User: Which surface of the target does this nanobody cover? The target is a four helix bundle protein from Chloroflexota, possibly one domain of a larger protein.

Target sequence: MLDDAKPIRGYKDLRVYQRSMDLLTPIHQLVLTFPEYEKFALADQMRRAARSVPTNTVEGYSRRSSAKDFKHFLGISMGSANEMVVHLEITHRLGYATYETCATFVEEYDAVGRQLHMLMARWRSDGRPPTSNIEHRASPQ

Starting nanobody: DVQLQESGGGLVQAGGSLRLSCAASGSIDVFNLMGWWRQAPGKEREFVARILEPWLIKLADSVKGRFTISIDSAENTLALQMNRLKPEDTAVYYCFADKRRSYWGQGTQVTVSS

Computed backbone of the complex, before any changes:
Amino acid sequence: MLDDAKPIRGYKDLRVYQRSMDLLTPIHQLVLTFPEYEKFALADQMRRAARSVPTNTVEGYSRRSSAKDFKHFLGISMGSANEMVVHLEITHRLGYATYETCATFVEEYDAVGRQLHMLMARWRSDGRPPTSNIEHRASPQ
Amino acid sequence: DVQLQESGGGLVQAGGSLRLSCAASGSIDVFNLMGWWRQAPGKEREFVARILEPWLIKLADSVKGRFTISIDSAENTLALQMNRLKPEDTAVYYCFADKRRSYWGQGTQVTVSS
């Protein structure tokens, strides 16, 4: 697999976008099984946090010419991935799903978090200036 | 309530292939999580592969590139395709499925001789 940093033609090529989008349907199916009183509580919180990961990743990608802006939105996505980990622990403690199911989802959101961290670090470590802040200046590759 | 039944185990030479199947008494599509664990003699049961519905797949590092997990909706089975088998793959293989509780099959023996 090629390195995603510069060959990426759009946000759909980001591995973290793909993984976080793939998690939406499983999370939606999981929370539909929660008690009705959770529909607008834990279930809603989990749906919102799960959607926040890819949407903020895309928002950051759209602003990627500014490294500061890109990293800001990736930080929001990472916060939402961490929220999902806690929500899944709560799901298990309240008896809404098995330990194995919740732990499996936690593994997936931990992977999302690592992918976000790698993306943030690579953008900074490459020293690339924000491109569209500039279009500004041609970045060294 | 839900019954899981494994099949497809047996004796095979190293380098060979086997396909395990796990049939469920109800629709296999209702589970949040399905997979395979194995237990070799004298060892604890270990993870092999799982699908987090609808198709988020993970394999244990020891079997990546050799094993494939899939759901066959037409046959209502969970499958494990095992290629390039090694003596270290010798174990009883258990199917599991989760929804509100865990369901386990009784296991099928896989023996890989060199």

Advisor: It covers two mostly helical stretches, Asp22 to Thr33 and Tyr96 to Glu108, where acidic side chains and threonines mix with hydrophobic residues. The nanobody reaches them through its three binding loops, CDR1, CDR2 and CDR3. Numbering runs sequentially along each chain, without an antibody scheme. Every structure and outcome here is computed, and nothing is measured.

User: What does the binder mutation Glu53Met do?

Advisor: It is computed to be favorable, and the mutant becomes the running best. This CDR2 position only grazes the target's Pro26 and Gln29 with either side chain, so contacts don't explain the gain. Removing a negative charge near an acidic surface may help.

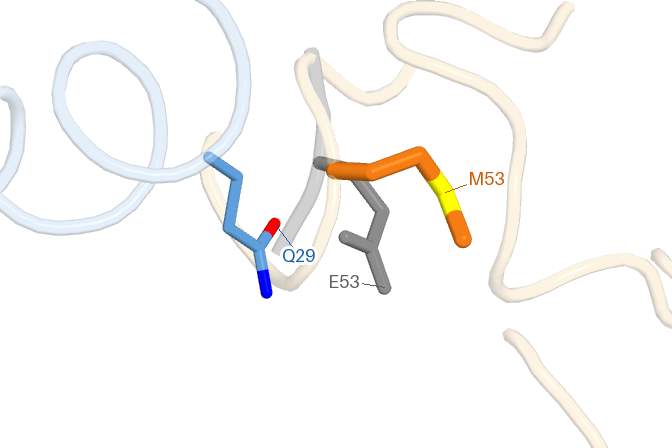
Glu53Met beside target Gln29, with the old side chain gray, the new one orange and target residues blue. The close-ups each come from a single predicted structure, whose polar contacts are dashed; only those that persist from model to model count as bonds in the text.

User: And Leu33Phe+Lys58Tyr on top of that?

Advisor: This mutant is expected to be a far weaker binder and is dropped. In the running best, Leu33 of CDR1 rests on the target's Glu100 and Thr104, while Lys58 of CDR2 forms a salt bridge with Glu107. With both aromatic rings in place, no reliable binding arrangement emerges, so neither mutation can be singled out.

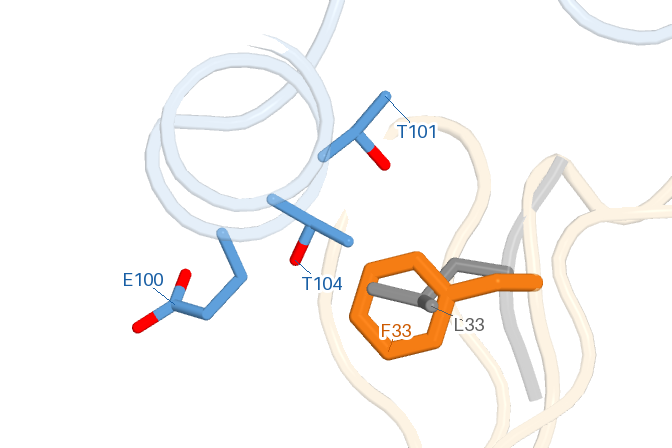
Leu33Phe with target Glu100, Thr101 and Thr104.

User: How about Leu56Phe+Arg101Tyr?

Advisor: The pair is computed to be neutral and is not kept. In CDR2, Phe56 retains leucine's packing on the target's Leu23 and Glu108 and extends to Arg19 and Asp22. Binder position 101, in CDR3, only brushes target Thr98 before and after. Covering more surface brings no evident benefit.

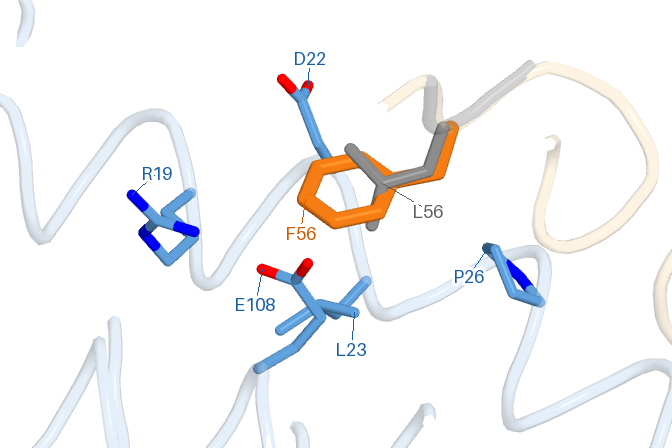
Leu56Phe with target Arg19, Asp22, Leu23, Pro26 and Glu108.

User: What happens with Trp55Thr?

Advisor: A stronger binder is expected, and this becomes the running best. Trp55 in CDR2 lies against the target's Thr25, whereas the small threonine makes no lasting contact. Losing a contact doesn't explain an improvement, but the bulky ring may have hindered the seating of the loop.

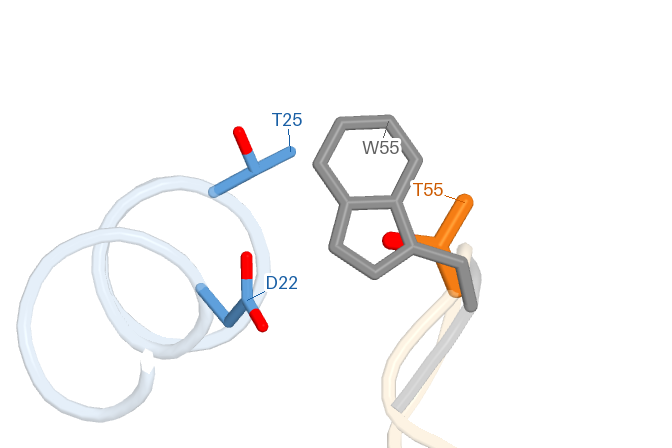
Trp55Thr near target Asp22 and Thr25.

User: And Arg50Thr?

Advisor: That is computed to be unfavorable, so arginine stays. From CDR2, Arg50 lies along the target's Thr104 and forms salt bridges with Glu107 and Glu108. Threonine, short and uncharged, keeps none of this, and binder Asp98 also loses its hydrogen bond to Thr101. New packing by binder Asn32 on Leu30 and Leu33 on Thr101 apparently cannot replace a long, positive side chain between acidic neighbors.

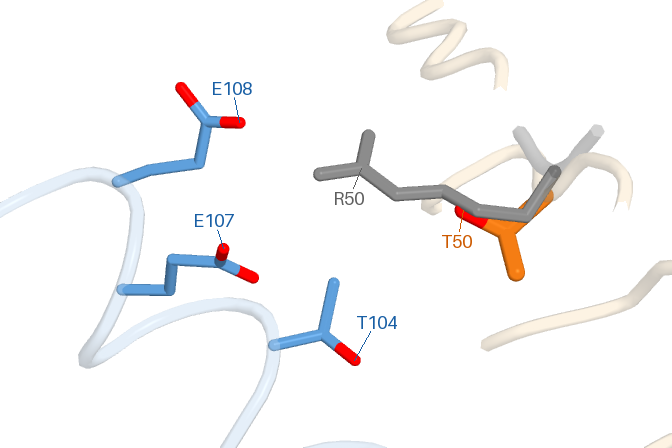
Arg50Thr with target Thr104, Glu107 and Glu108.

User: What does Asn32His+Asp98Ser give?

Advisor: The mutant is expected to be a stronger binder, and both mutations enter the running best. In CDR1, Asn32 packs only against the target's Thr101; histidine adds Leu30 and Thr33, with a hydrogen bond to the latter. In CDR3, Ser98 keeps aspartate's hydrogen bonds to target Thr98 and Thr101, though not its packing on Thr98. Binder Ser102 gains a hydrogen bond to Glu100. The ring's reach or the removal of negative charge near Glu100 could be responsible, and the pair cannot tell us which.

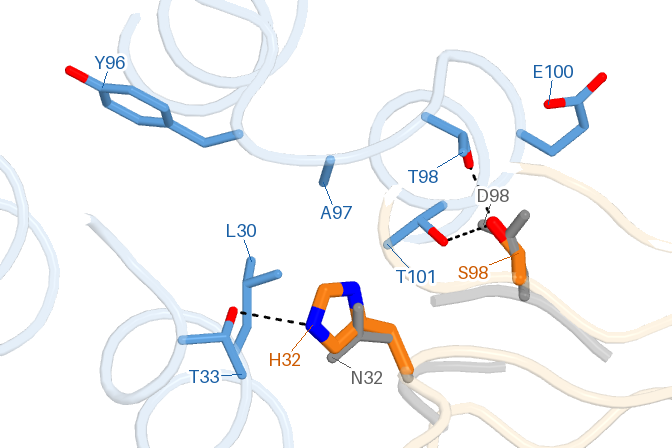
Asn32His+Asp98Ser with target Leu30, Thr33, Tyr96, Ala97, Thr98, Glu100 and Thr101.

User: How does Pro54Gly+Ser98Asn fare?

Advisor: It is computed to be unfavorable and is set aside. Pro54 in CDR2 sits against the target's Thr25 and Gln29, and glycine gives that up. Asn98 packs on and hydrogen bonds to target Thr98 but loses the bond to Thr101. Some packing appears elsewhere, while binder Leu33, Leu56 and Phe96 come away from Thr104, Glu108 and Glu100, respectively. Trading rigid proline for flexible glycine may loosen the loop, though asparagine could also contribute.

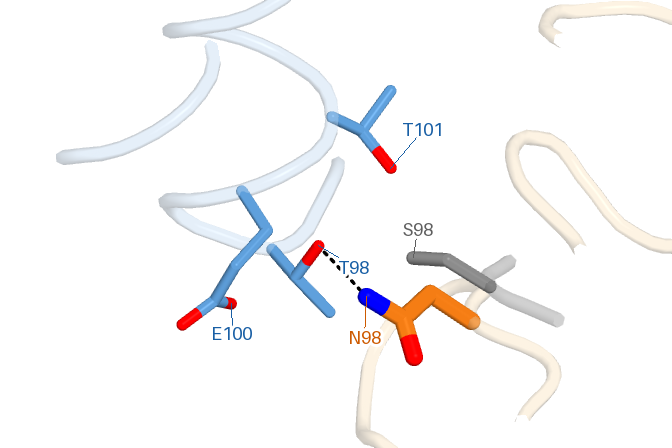
Ser98Asn with target Thr98, Glu100 and Thr101.

User: What about Ser98Ala alone?

Advisor: No real change in binding is expected, and serine stays. Alanine touches the target's Thr98 but cannot make the hydroxyl's hydrogen bonds, while binder His32 picks up Ala97. Those bonds therefore seem dispensable, perhaps because water can satisfy the same groups.

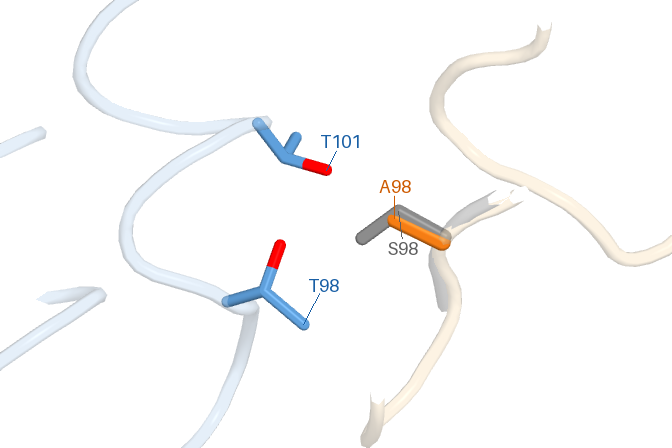
Ser98Ala with target Thr98 and Thr101.

User: And Ser102Thr?

Advisor: It is computed to be neutral and is not carried forward. Both hydroxyl side chains hydrogen bond from CDR3 to the target's Glu100. Binder Ser98 loses its hydrogen bonds, Phe96 leaves Glu100 and His32 reaches Ala97, with little net effect.

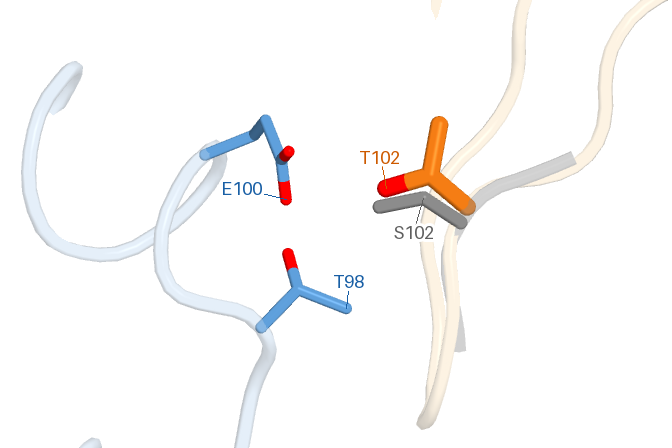
Ser102Thr with target Thr98 and Glu100.

User: What comes of Met53Phe+Pro54Asn?

Advisor: The mutant is expected to be a weaker binder, so the running best stands. Phe53 packs on the target's Pro26, Gln29, Leu30 and Phe105, far more than methionine does. However, Asn54 abandons proline's contacts with Thr25 and Gln29, and binder His32 loses its packing on Leu30 and Thr101 and its bond to Thr33. The new ring may crowd histidine, or the missing proline may be the cost.

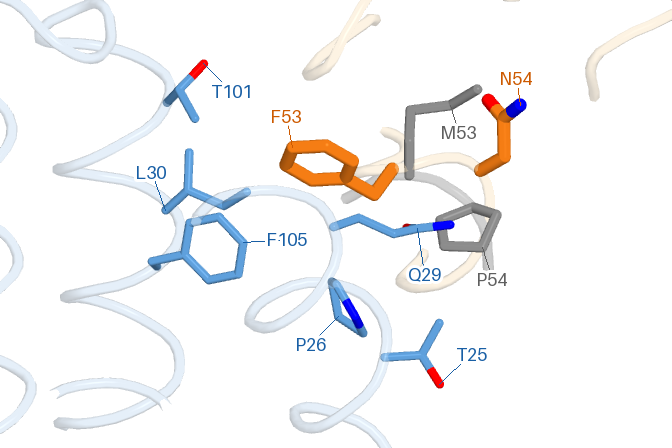
Met53Phe+Pro54Asn with target Thr25, Pro26, Gln29, Leu30, Thr101 and Phe105.

User: How does His32Ser compare?

Advisor: Binding is expected to be about the same, and histidine is retained. Serine only skims the target's Leu30, Thr101 and Phe105, but binder Lys99 takes over the packing on Leu30 and the hydrogen bond to Thr33. Binder Arg50 also packs on Glu108, while Pro54 leaves Gln29. The ring seems replaceable, possibly because CDR3 can cover the same patch.

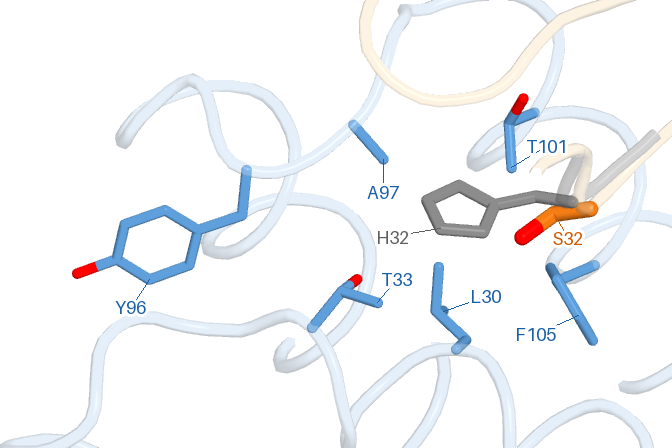
His32Ser with target Leu30, Thr33, Tyr96, Ala97, Thr101 and Phe105.

User: And Leu33Ile+Arg50Tyr?

Advisor: Together they are computed to be strongly unfavorable, and neither is kept. Ile33 still touches the target's Thr104 but trades Glu100 for Thr101. Tyr50 lies on Thr104 and hydrogen bonds to Glu108, without arginine's salt bridges. Binder Leu56 shifts from Glu108 to Arg19, Leu52 gains Pro26 and His32 loses packing on Thr33. Lost charge pairing fits the Arg50Thr result, and isoleucine's different branching may add to the damage.

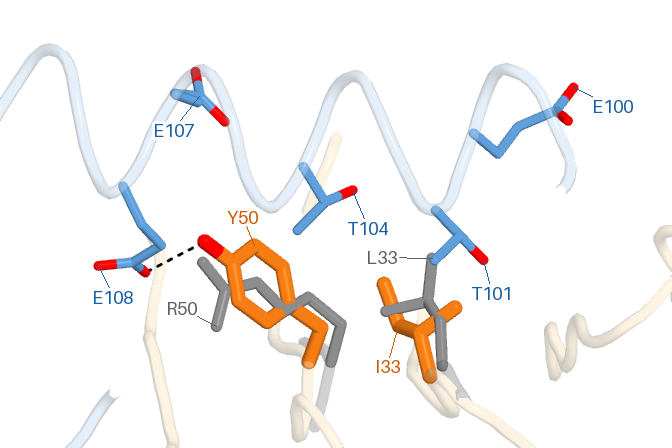
Leu33Ile+Arg50Tyr with target Glu100, Thr101, Thr104, Glu107 and Glu108.

User: What does Leu33Phe do by itself?

Advisor: A far weaker binder is expected, so leucine stays. Phenylalanine keeps contact with the target's Glu100 but loses Thr104. The flat, larger ring probably fits poorly where leucine meets the helix. This mutation could be enough to account for the earlier Leu33Phe+Lys58Tyr result.

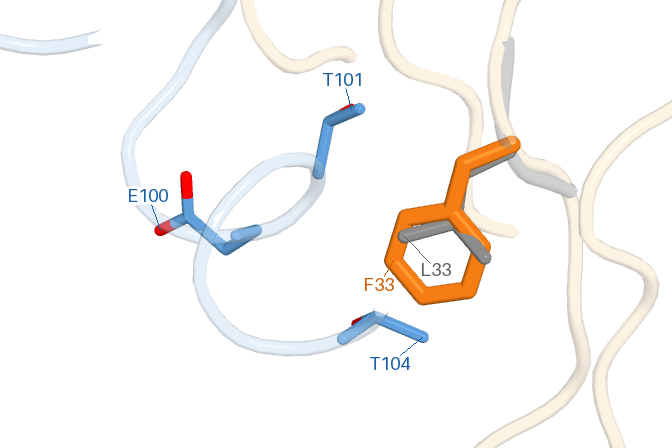
Leu33Phe with target Glu100, Thr101 and Thr104.

User: How about Leu56Tyr?

Advisor: It is computed to make little difference, and the running best is unchanged. Tyrosine preserves packing on the target's Asp22, Leu23 and Glu108 and adds hydrogen bonds to Arg19 and Glu108, while binder His32 gains Ala97. As with phenylalanine, there seems to be room for a ring but no reward for it.

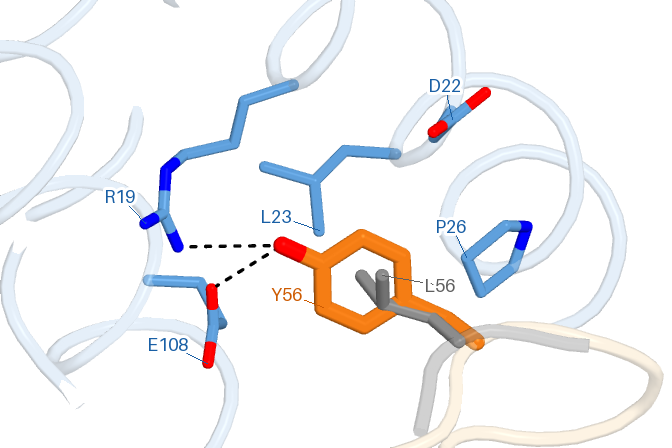
Leu56Tyr with target Arg19, Asp22, Leu23, Pro26 and Glu108.

User: And Arg101Leu?

Advisor: This mutant is expected to bind about equally well and is not adopted. Like arginine and tyrosine, leucine hardly reaches the target's Thr98. The position probably faces mostly solvent, where its chemistry matters little.

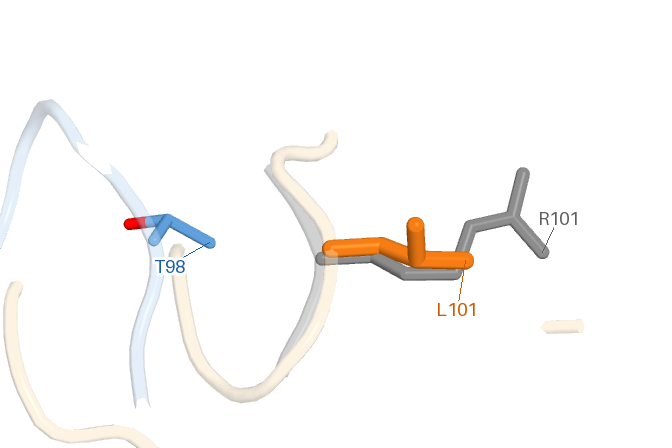
Arg101Leu near target Thr98.

User: What happens with Leu33Asn?

Advisor: It is computed to be highly unfavorable and is discarded. Asparagine touches the target's Thr101 instead of Glu100 and Thr104. Binder Arg50 loses its salt bridge to Glu107 and Phe96 leaves Glu100, although His32 gains Ala97. With a polar residue of similar size and a larger hydrophobic one both faring badly, the site appears to need leucine's shape as well as its nonpolar character.

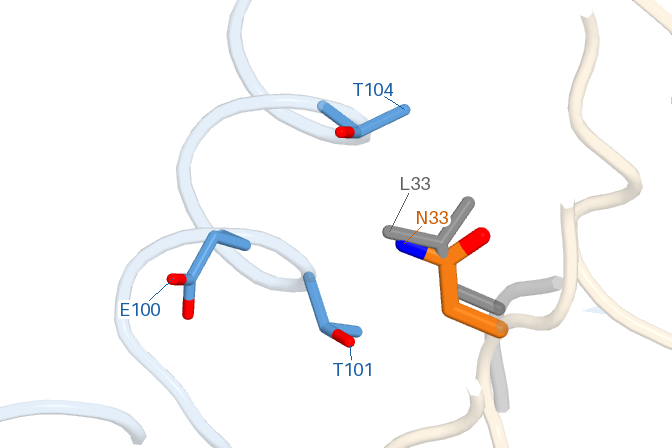
Leu33Asn with target Glu100, Thr101 and Thr104.

User: And Lys58Tyr+Phe96Lys?

Advisor: The combination is computed to be neutral and is not kept. Tyr58 gives up the salt bridge to the target's Glu107, packing instead on Thr104 and Pro140 and hydrogen bonding to Glu108. In CDR3, Lys96 replaces packing on Glu100 with a salt bridge. Binder Arg50 loses Glu107 and swaps packing on Thr104 for a hydrogen bond, Leu33 leaves Thr104, Trp37 gains Glu100 and His32 gains Ala97. These gains and losses may simply cancel.

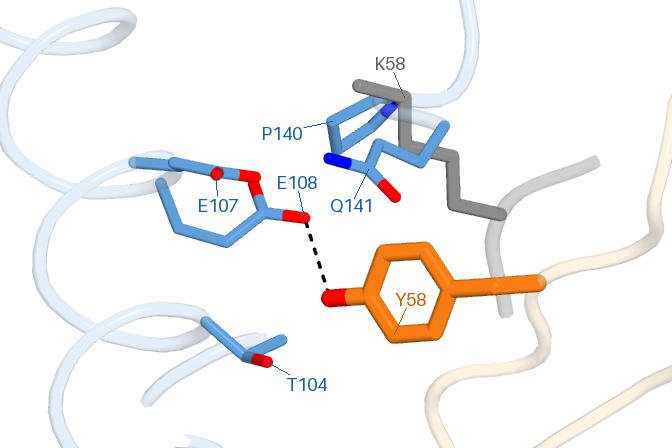
Lys58Tyr with target Thr104, Glu107, Glu108, Pro140 and Gln141.

User: Which design is best overall?

Advisor: It is the one carrying Asn32His+Glu53Met+Trp55Thr+Asp98Ser. It is expected to be a far stronger binder than the start, and its interface is predicted with confidence.

Final sequence: DVQLQESGGGLVQAGGSLRLSCAASGSIDVFHLMGWWRQAPGKEREFVARILMPTLIKLADSVKGRFTISIDSAENTLALQMNRLKPEDTAVYYCFASKRRSYWGQGTQVTVSS

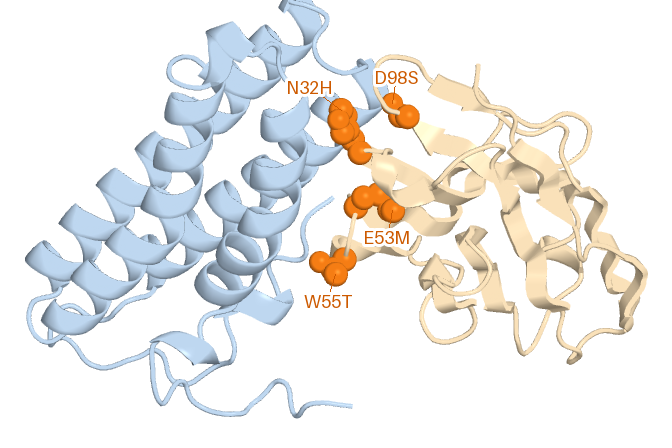
The final complex, with the target pale blue, the binder pale orange and side chains that differ from the start as orange spheres.

User: So what does this target want from a binder?

Advisor: The predictions favor leucine at binder position 33, against the target's Glu100 and Thr104, and arginine at 50, pairing with Glu107 and Glu108. They also lean toward proline at 54, on Thr25 and Gln29, though it is only replaced alongside other mutations. Binder Leu52 packs on Thr104 and Phe105 but is never varied.

Around that core, they favor methionine over glutamate at 53, threonine over tryptophan at 55, and histidine at 32 combined with serine at 98. Serine at 32 or alanine at 98 serves about as well. Position 56 accepts leucine or an aromatic ring, 101 takes varied side chains, and 102 takes serine or threonine. Lys58 and Phe96 can change together to tyrosine and lysine.

The predictions argue against a bulky or polar replacement for Leu33, against removing Arg50's charge, and probably against acidic side chains at 53 and 98, near this already acidic surface. Extra contacts alone are no sign of better predicted binding.